A helical minibinder for a Nitrospirota adaptor protein

The target is an adaptor protein, or one domain of it, from an unclassified Nitrospirota bacterium: MPTEITTTGTDTGLDARVIVFNCECHTYQQVIALFCQYIPGMTSSKAFELAWEIDHDGEAVVFAGPLKQAEEIAAKLAGGGLRVAVQ

The starting binder has 94 residues: SLAETAKKLMKAGNRLIRVLGKIRNAIKTGIDKEEVLKEAREVVDEVENLSEELRKELETADNEEDVQMAEGMIDFGRRKVAKLKAAIKAANSQ

This is the structural model for those sequences.
């Protein structure tokens, strides 16, 4: 199954960002579980807030940090079926 | 049920977010300030009551993902209520 990951950043000392986009294929419970499982330091409170932002704003930044870590997180989230980009 | 209460709390939380935008604008413009303040107090009460109801239902809940979502929802609501209460206090101080 192809996973959609878009990488546009370069390693210039700036954090890479993992962005998750809205889709109608996941419940709040599923999104929250994926965020809590794969994003370091994630709490259910923050995960709910991010899910809410994705639902209402269309997207949210769920992680910012070193590019390699961002790519690893993005791959895991995309493996769960989420639409993800790394920027 | 937990599902019904969570659905109500989601709707009340969405309304609270809209009211937070209204009260910030009403403070800036002075237009409809008392009507917006009344709505703000009503939605604070609604979110707090539904949050407490949901918290009680969590005492007997056994689905981990439902519990995880509900705990997140309650805390999100608490943080937004705090923001709206601060805005109400600020509006009353003008």
């Amino acid at each position: 199954m192809p996973t959609e990951i878009t990488t546009t950043g370069t390693d210039t000392g700036l954090d890479a960002r993992v962005i998750v986009f809205n889709c109608e294929c996941h419940t709040y419970q599923q999104v929250i579980a994926l965020f809590c499982q794969y994003i370091p330091g994630m709490t259910s409170s923050k995960a709910f807030e991010l899910a809410w932002e994705i639902d209402h704003d269309g997207e949210a930044v769920v992680f910012a940090g070193p590019l390699k870590q961002a790519e690893e997180i993005a791959a895991k989230l995309a493996g769960g079926g989420l639409r993800v980009a790394v920027q | 049920s937990l599902a019904e209460t969570a659905k109500k709390l989601m709707k009340a939380g969405n309304r609270l977010i809209r009211v937070l935008g209204k009260i910030r604008n009403a403070i800036k413009t002075g237009i409809d300030k008392e009507e917006v303040l009344k709505e703000a107090r009503e939605v604070v009460d609604e979110v707090e009551n539904l949050s407490e109801e949901l918290r009680k239902e969590l005492e007997t809940a056994d689905n981990e993902e439902d519990v995880q979502m509900a705990e997140g929802m309650i805390d999100f609501g608490r943080r937004k209520v705090a923001k709206l209460k601060a805005a109400i206090k600020a509006a009353n101080s003008q």

The site is a helical surface with the target's aromatic Y28, F48 and W52 alongside its polar Q29, S45 and E49. The binder meets it with M10, N14 and I17 from helix 1 and a stretch of helix 3 running from E65 to R79. All structures and binding effects here are computed, not measured. Each trial makes substitutions in the incumbent, the best binder so far, and is compared with it.

What does E65F/D66Y/D75E do to the starting binder? Prediction: affinity falls sharply. The model finds no reliable binding arrangement. Originally, binder E65 rests against target Q29, D66 hydrogen-bonds to it, and D75 hydrogen-bonds to target S45. Aromatic rings may be poor replacements for carboxylates beside a glutamine amide.

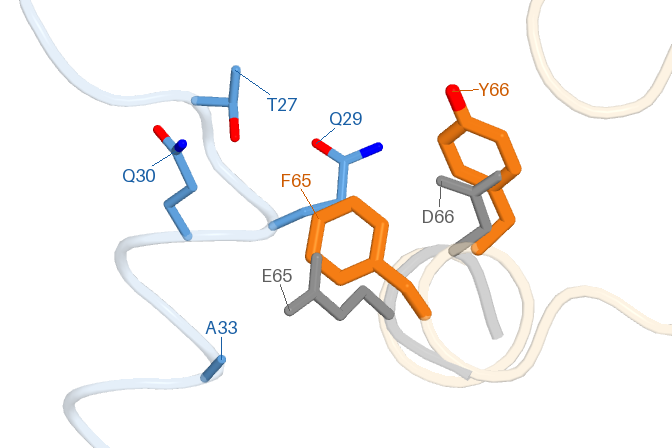
E65F/D66Y near target Q29, Q30 and A33, overlaid on the earlier pose, with old side chains gray, new ones orange and target residues blue. Only one of the repeated predictions is pictured each time, with dashes for its possible hydrogen bonds; some don't hold up in repeat predictions, and the text doesn't count them.

How does E65M/M73E fare? Prediction: the pair is severely damaging, and the binder's placement becomes uncertain. Binder M73 lies against target F48, so glutamate would put a charge against a nonpolar ring, while methionine at 65 removes one beside target Q29.

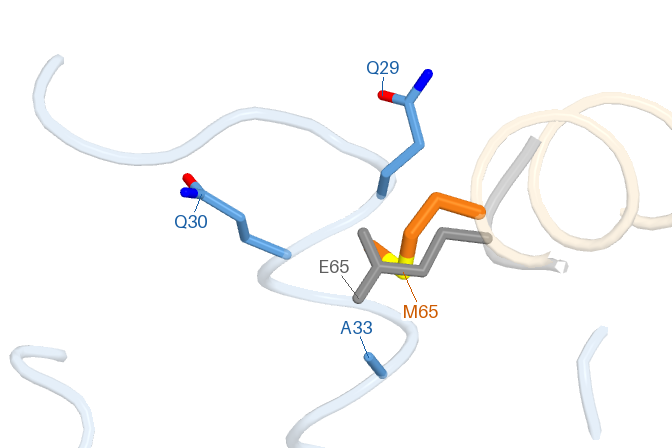
E65M near target Q29, Q30 and A33, overlaid on the earlier pose.

What about E65L/Q68Y? Prediction: affinity drops a long way. Binder Q68 packs against target I32 and C36, whereas tyrosine only brushes target I32 and S44. Leucine at 65 merely grazes target Q29 and A33, and binder M69 loses target Y28. This end of helix 3 seems to sit less snugly.

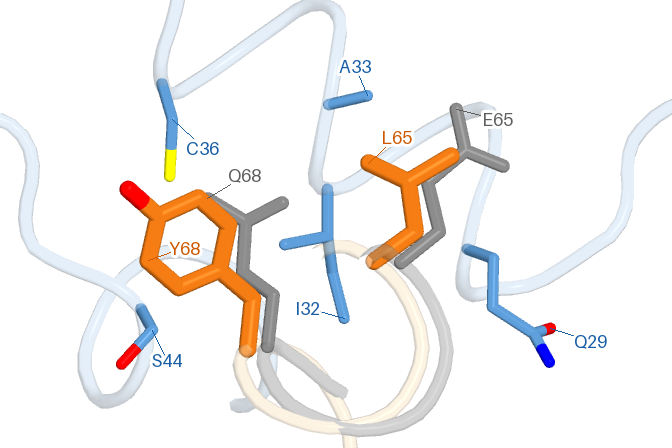
E65L/Q68Y with target Q29, I32, A33, C36 and S44.

What follows from L2F/N63D/M69F? Prediction: affinity rises, and this becomes the incumbent. Binder positions 2 and 63 have no lasting target contact before or after. F69 inherits methionine's partners, target Y28, Q29, I32 and F48. A rigid ring plausibly fills this largely hydrophobic patch better, although its contribution is not isolated.

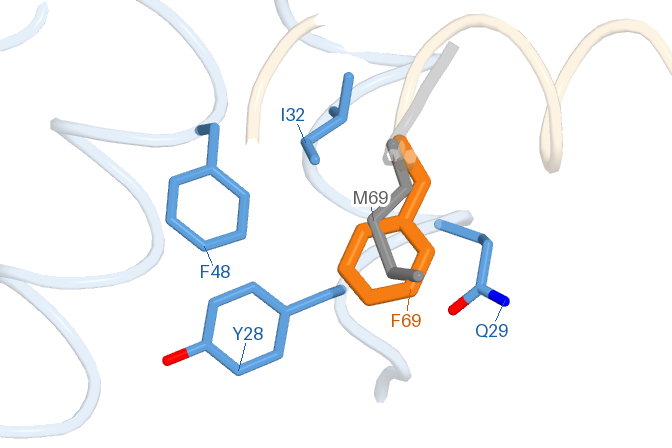
M69F with target Y28, Q29, I32 and F48.

Where does I17N/D75E take us? Prediction: affinity falls. Binder residue 17 still touches target W52, but a polar amide probably suits the indole less well than isoleucine. Glutamate at 75, a methylene longer than aspartate, stays against target S45 but loses the hydrogen bond.

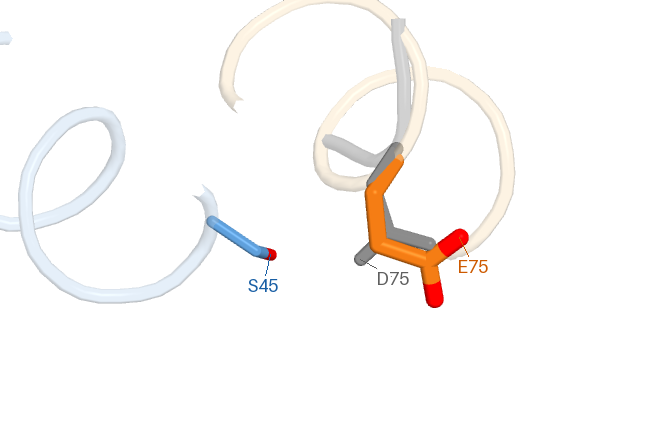
D75E with target S45.

How is F69Q/G72M received? Prediction: it is very damaging, leaving no dependable model of the complex. Glutamine takes the binder's ring out of the patch around target Y28 and F48. Binder G72 just skims target S44, S45 and F48, where there may be little room for a side chain.

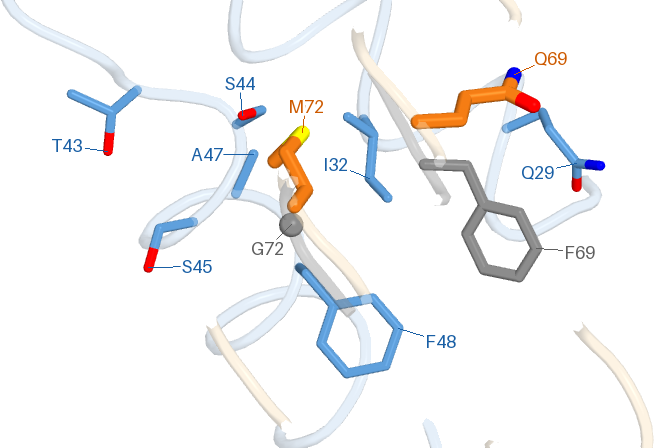
F69Q/G72M near target Q29, I32, S44, S45 and F48, overlaid on the earlier pose.

What is the effect of E65D/D66L/G72S? Prediction: a steep loss of affinity, with no settled binding mode. Aspartate shortens binder E65, which now reaches target Q29 and A33, and leucine cannot make D66's hydrogen bond to target Q29. Even serine might crowd position 72.

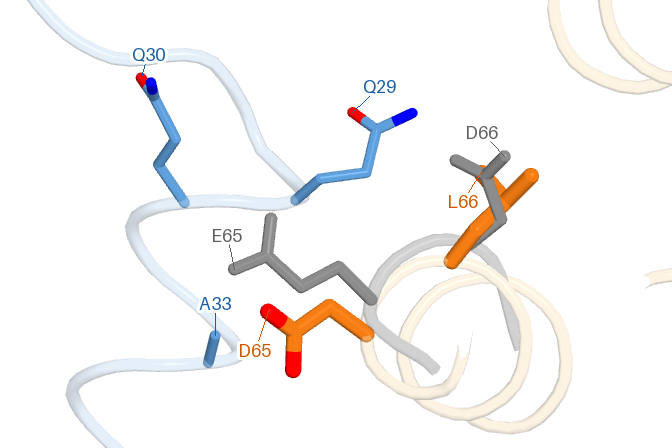
E65D/D66L near target Q29, Q30 and A33, overlaid on the earlier pose.

And G72Y/R79W? Prediction: affinity falls heavily, and the binder cannot be placed with confidence. Binder R79 hydrogen-bonds to target S45 and forms a salt bridge with target E49. Tryptophan cannot supply that charge, and tyrosine adds a whole ring where glycine passes close to the target.

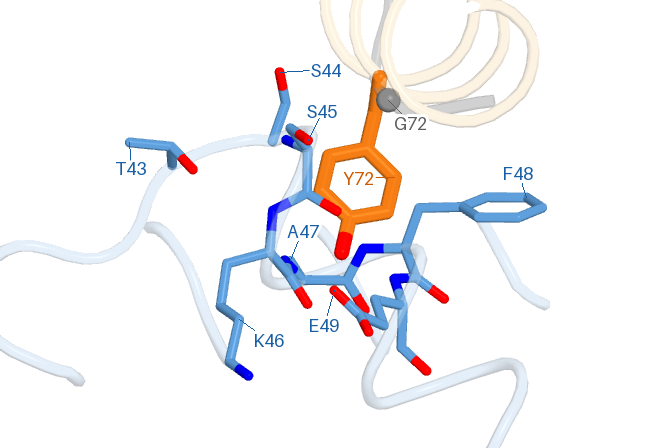
G72Y near target S44, S45, F48 and E49, overlaid on the earlier pose.

What happens with I17W/F69Y/M73W? Prediction: the combination is highly damaging and yields no trustworthy pose. Binder I17 contacts target W52, while F69 and M73 share target F48. Enlarging them all may overfill the interface, and tyrosine brings a hydroxyl into mostly nonpolar surroundings.

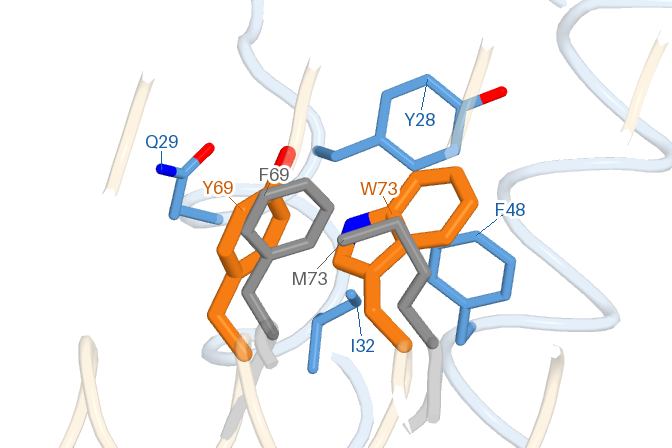
F69Y/M73W near target Y28, Q29, I32 and F48, overlaid on the earlier pose.

How does E65T/F69T compare? Prediction: affinity is far lower, and the docking is unresolved. Threonine probably lacks the reach of binder E65 toward target Q29 and A33, or of F69 across target Y28, I32 and F48. Its branching near the backbone is also less favorable in a helix.

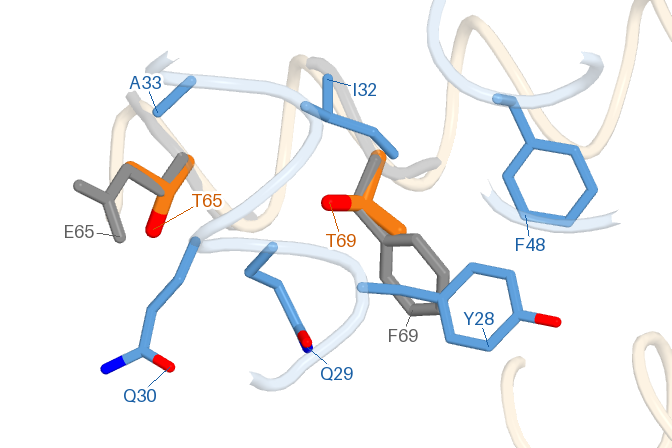
E65T/F69T with target Y28, Q29, I32, A33 and F48.

What comes of M10V/Q68V/F76H? Prediction: a large fall in affinity, without a credible bound arrangement. Binder M10 packs against target Y28 and F48, Q68 against target C36, and F76 against target F48 and E49. Shorter valines and a more polar ring could each weaken that packing.

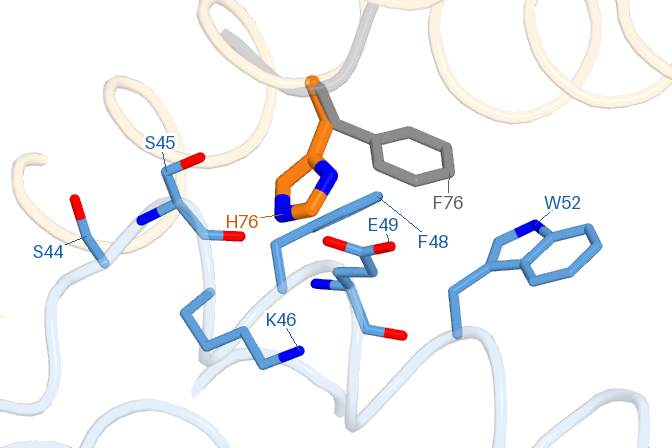
F76H near target S45, F48, E49 and W52, overlaid on the earlier pose.

What would you expect of G13I/N14P? Prediction: the pair is advantageous and is carried forward. Binder G13 has no steady target contact, but isoleucine reaches target W52. Proline gives up N14's hydrogen bond to that tryptophan and packs against it instead. Proline usually strains a helix, so the added nonpolar cover on the indole may outweigh that cost. Neither substitution is tested alone.

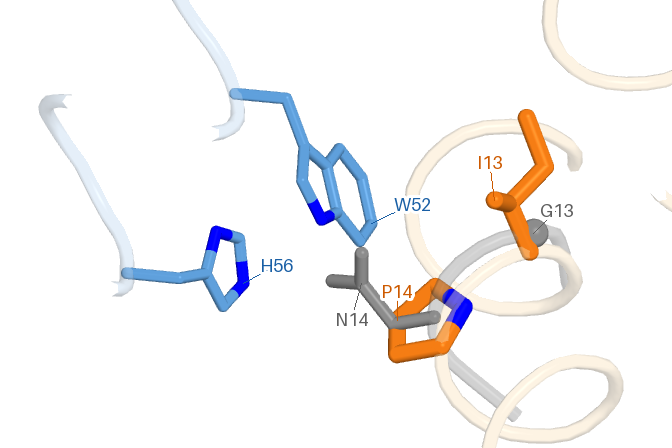
G13I/N14P with target W52 and H56.

How does the new incumbent respond to F69E/G72Q/R79Y? Prediction: affinity plunges, and no convincing complex emerges. Glutamate would put a charge into the hydrophobic patch around target I32 and F48, glutamine adds bulk near target S44, and tyrosine forfeits the salt bridge to target E49.

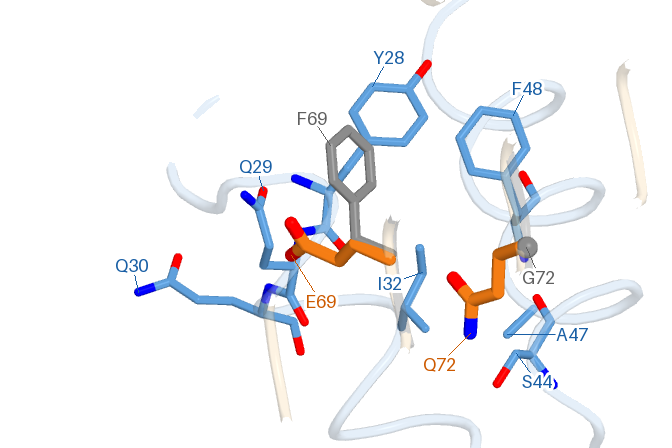
F69E/G72Q near target Y28, Q29, I32, S44 and F48, overlaid on the earlier pose.

What about I13E/P14N/F69I? Prediction: this is strongly damaging, with the binder's position left in doubt. The binder's nonpolar residues at 13 and 14 turn polar beside target W52. Isoleucine keeps position 69 hydrophobic but may not span target Y28 and F48 as phenylalanine or methionine does.

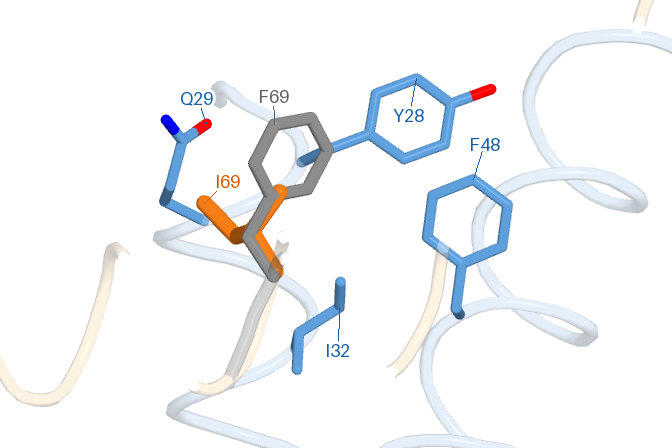
F69I near target Y28, Q29, I32 and F48, overlaid on the earlier pose.

Which way does I17V/F69N go? Prediction: affinity falls markedly, and no pose is well supported. Valine trims just a methylene from the binder's contact with target W52. The likelier cause is asparagine, short and polar, replacing the ring amid target Y28, I32 and F48.

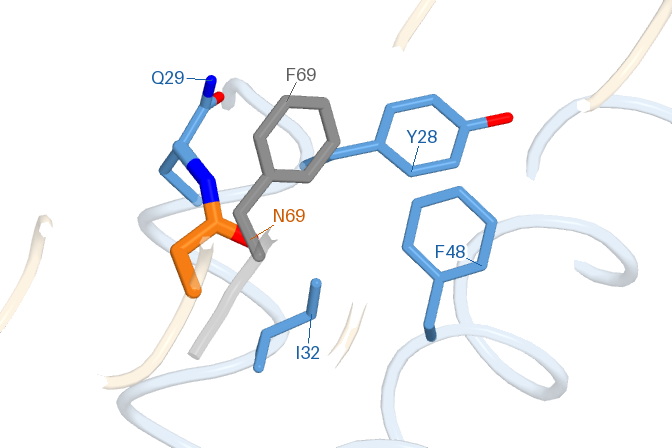
F69N with target Y28, Q29, I32 and F48.

What does A70G/M73V bring? Prediction: affinity rises, giving a new incumbent. Binder position 70 has no persistent target contact either way, and valine keeps methionine's contact with target F48. Elsewhere, binder E71 gains a hydrogen bond to target S44. Smaller side chains may let helix 3 settle slightly differently.

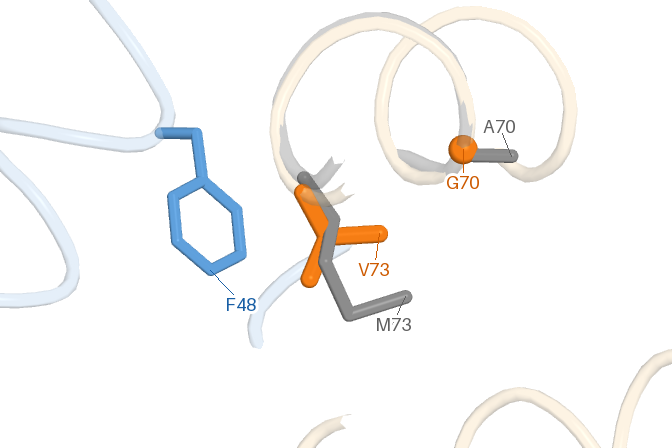
A70G/M73V with target F48.

How does K28R/E65L/V73M perform? Prediction: affinity declines. Binder position 28 stays clear of the target. Leucine at 65 keeps target Q29 but loses A33. The restored methionine still meets target F48, yet the hydrogen bond from binder E71 to target S44 disappears.

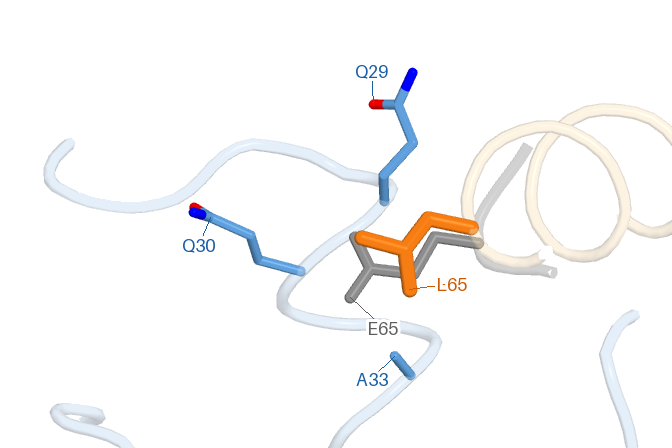
E65L with target Q29, Q30 and A33.

And E65L/V73M/G77A? Prediction: it is damaging, so the incumbent stands. Binder position 77 makes no regular target contact, and again the contact with target A33 and the bond to target S44 are lost. The repetition points to the shared E65L/V73M, without separating the two.

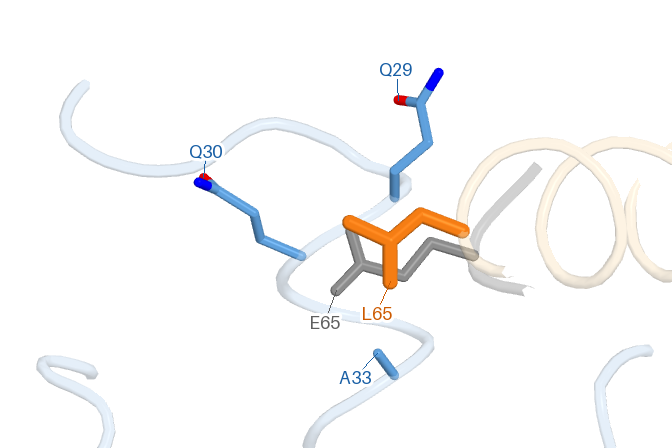
E65L with target Q29, Q30 and A33.

What results from M10F/Q68E/R79N? Prediction: affinity falls steeply, and the model cannot settle on a complex. Binder M10 now nestles among target Y28, F48 and W52, where a rigid ring may fit poorly. Glutamate adds charge beside target C36, and asparagine removes the salt bridge to target E49.

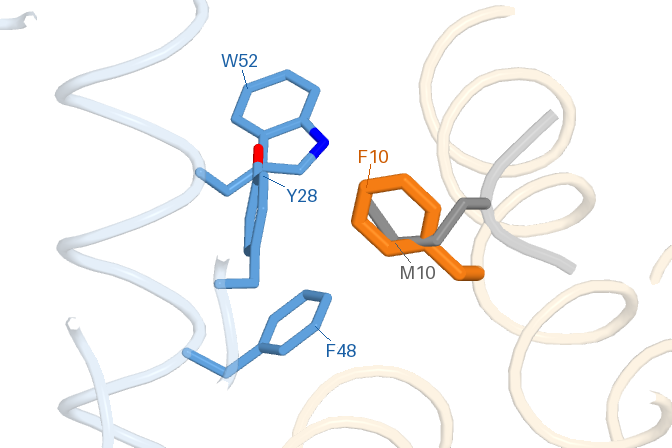
M10F with target Y28, F48 and W52.

The best design carries L2F/G13I/N14P/N63D/M69F/A70G/M73V. Its interface is modelled with confidence, and its predicted affinity is far above that of the start.

Its sequence is: SFAETAKKLMKAIPRLIRVLGKIRNAIKTGIDKEEVLKEAREVVDEVENLSEELRKELETADDEEDVQFGEGVIDFGRRKVAKLKAAIKAANSQ

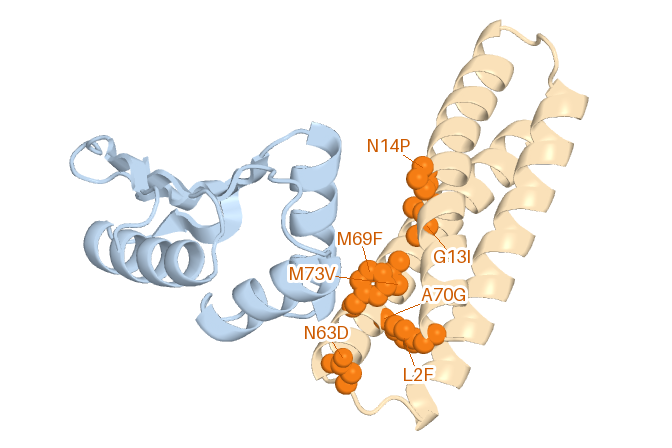
The final complex, with the target pale blue, the binder pale orange and side chains that differ from the start as orange spheres.

What, then, does this target want? Since substitutions always come in groups, preferences at single positions are inferences. The predictions favor well-fitted nonpolar cover for the target's aromatic residues. Binder F69 sits against target Y28, Q29, I32 and F48, with compact V73 also on F48. Flexible M10 and aromatic F76 bridge target F48 and W52, and aliphatic I13, P14 and I17 gather around W52.

Around that core, the predictions favor keeping the binder's polar partners: E65 and hydrogen-bonding D66 at target Q29, Q68 at target C36, E71 at target S44, the short carboxylate of D75 at target S45, and positive R79 at target E49. They weigh against polar or charged replacements in the core, any of the side chains tried in place of G72, hydrophobic replacements at 65 and 66, and large aromatics added without regard to the space available.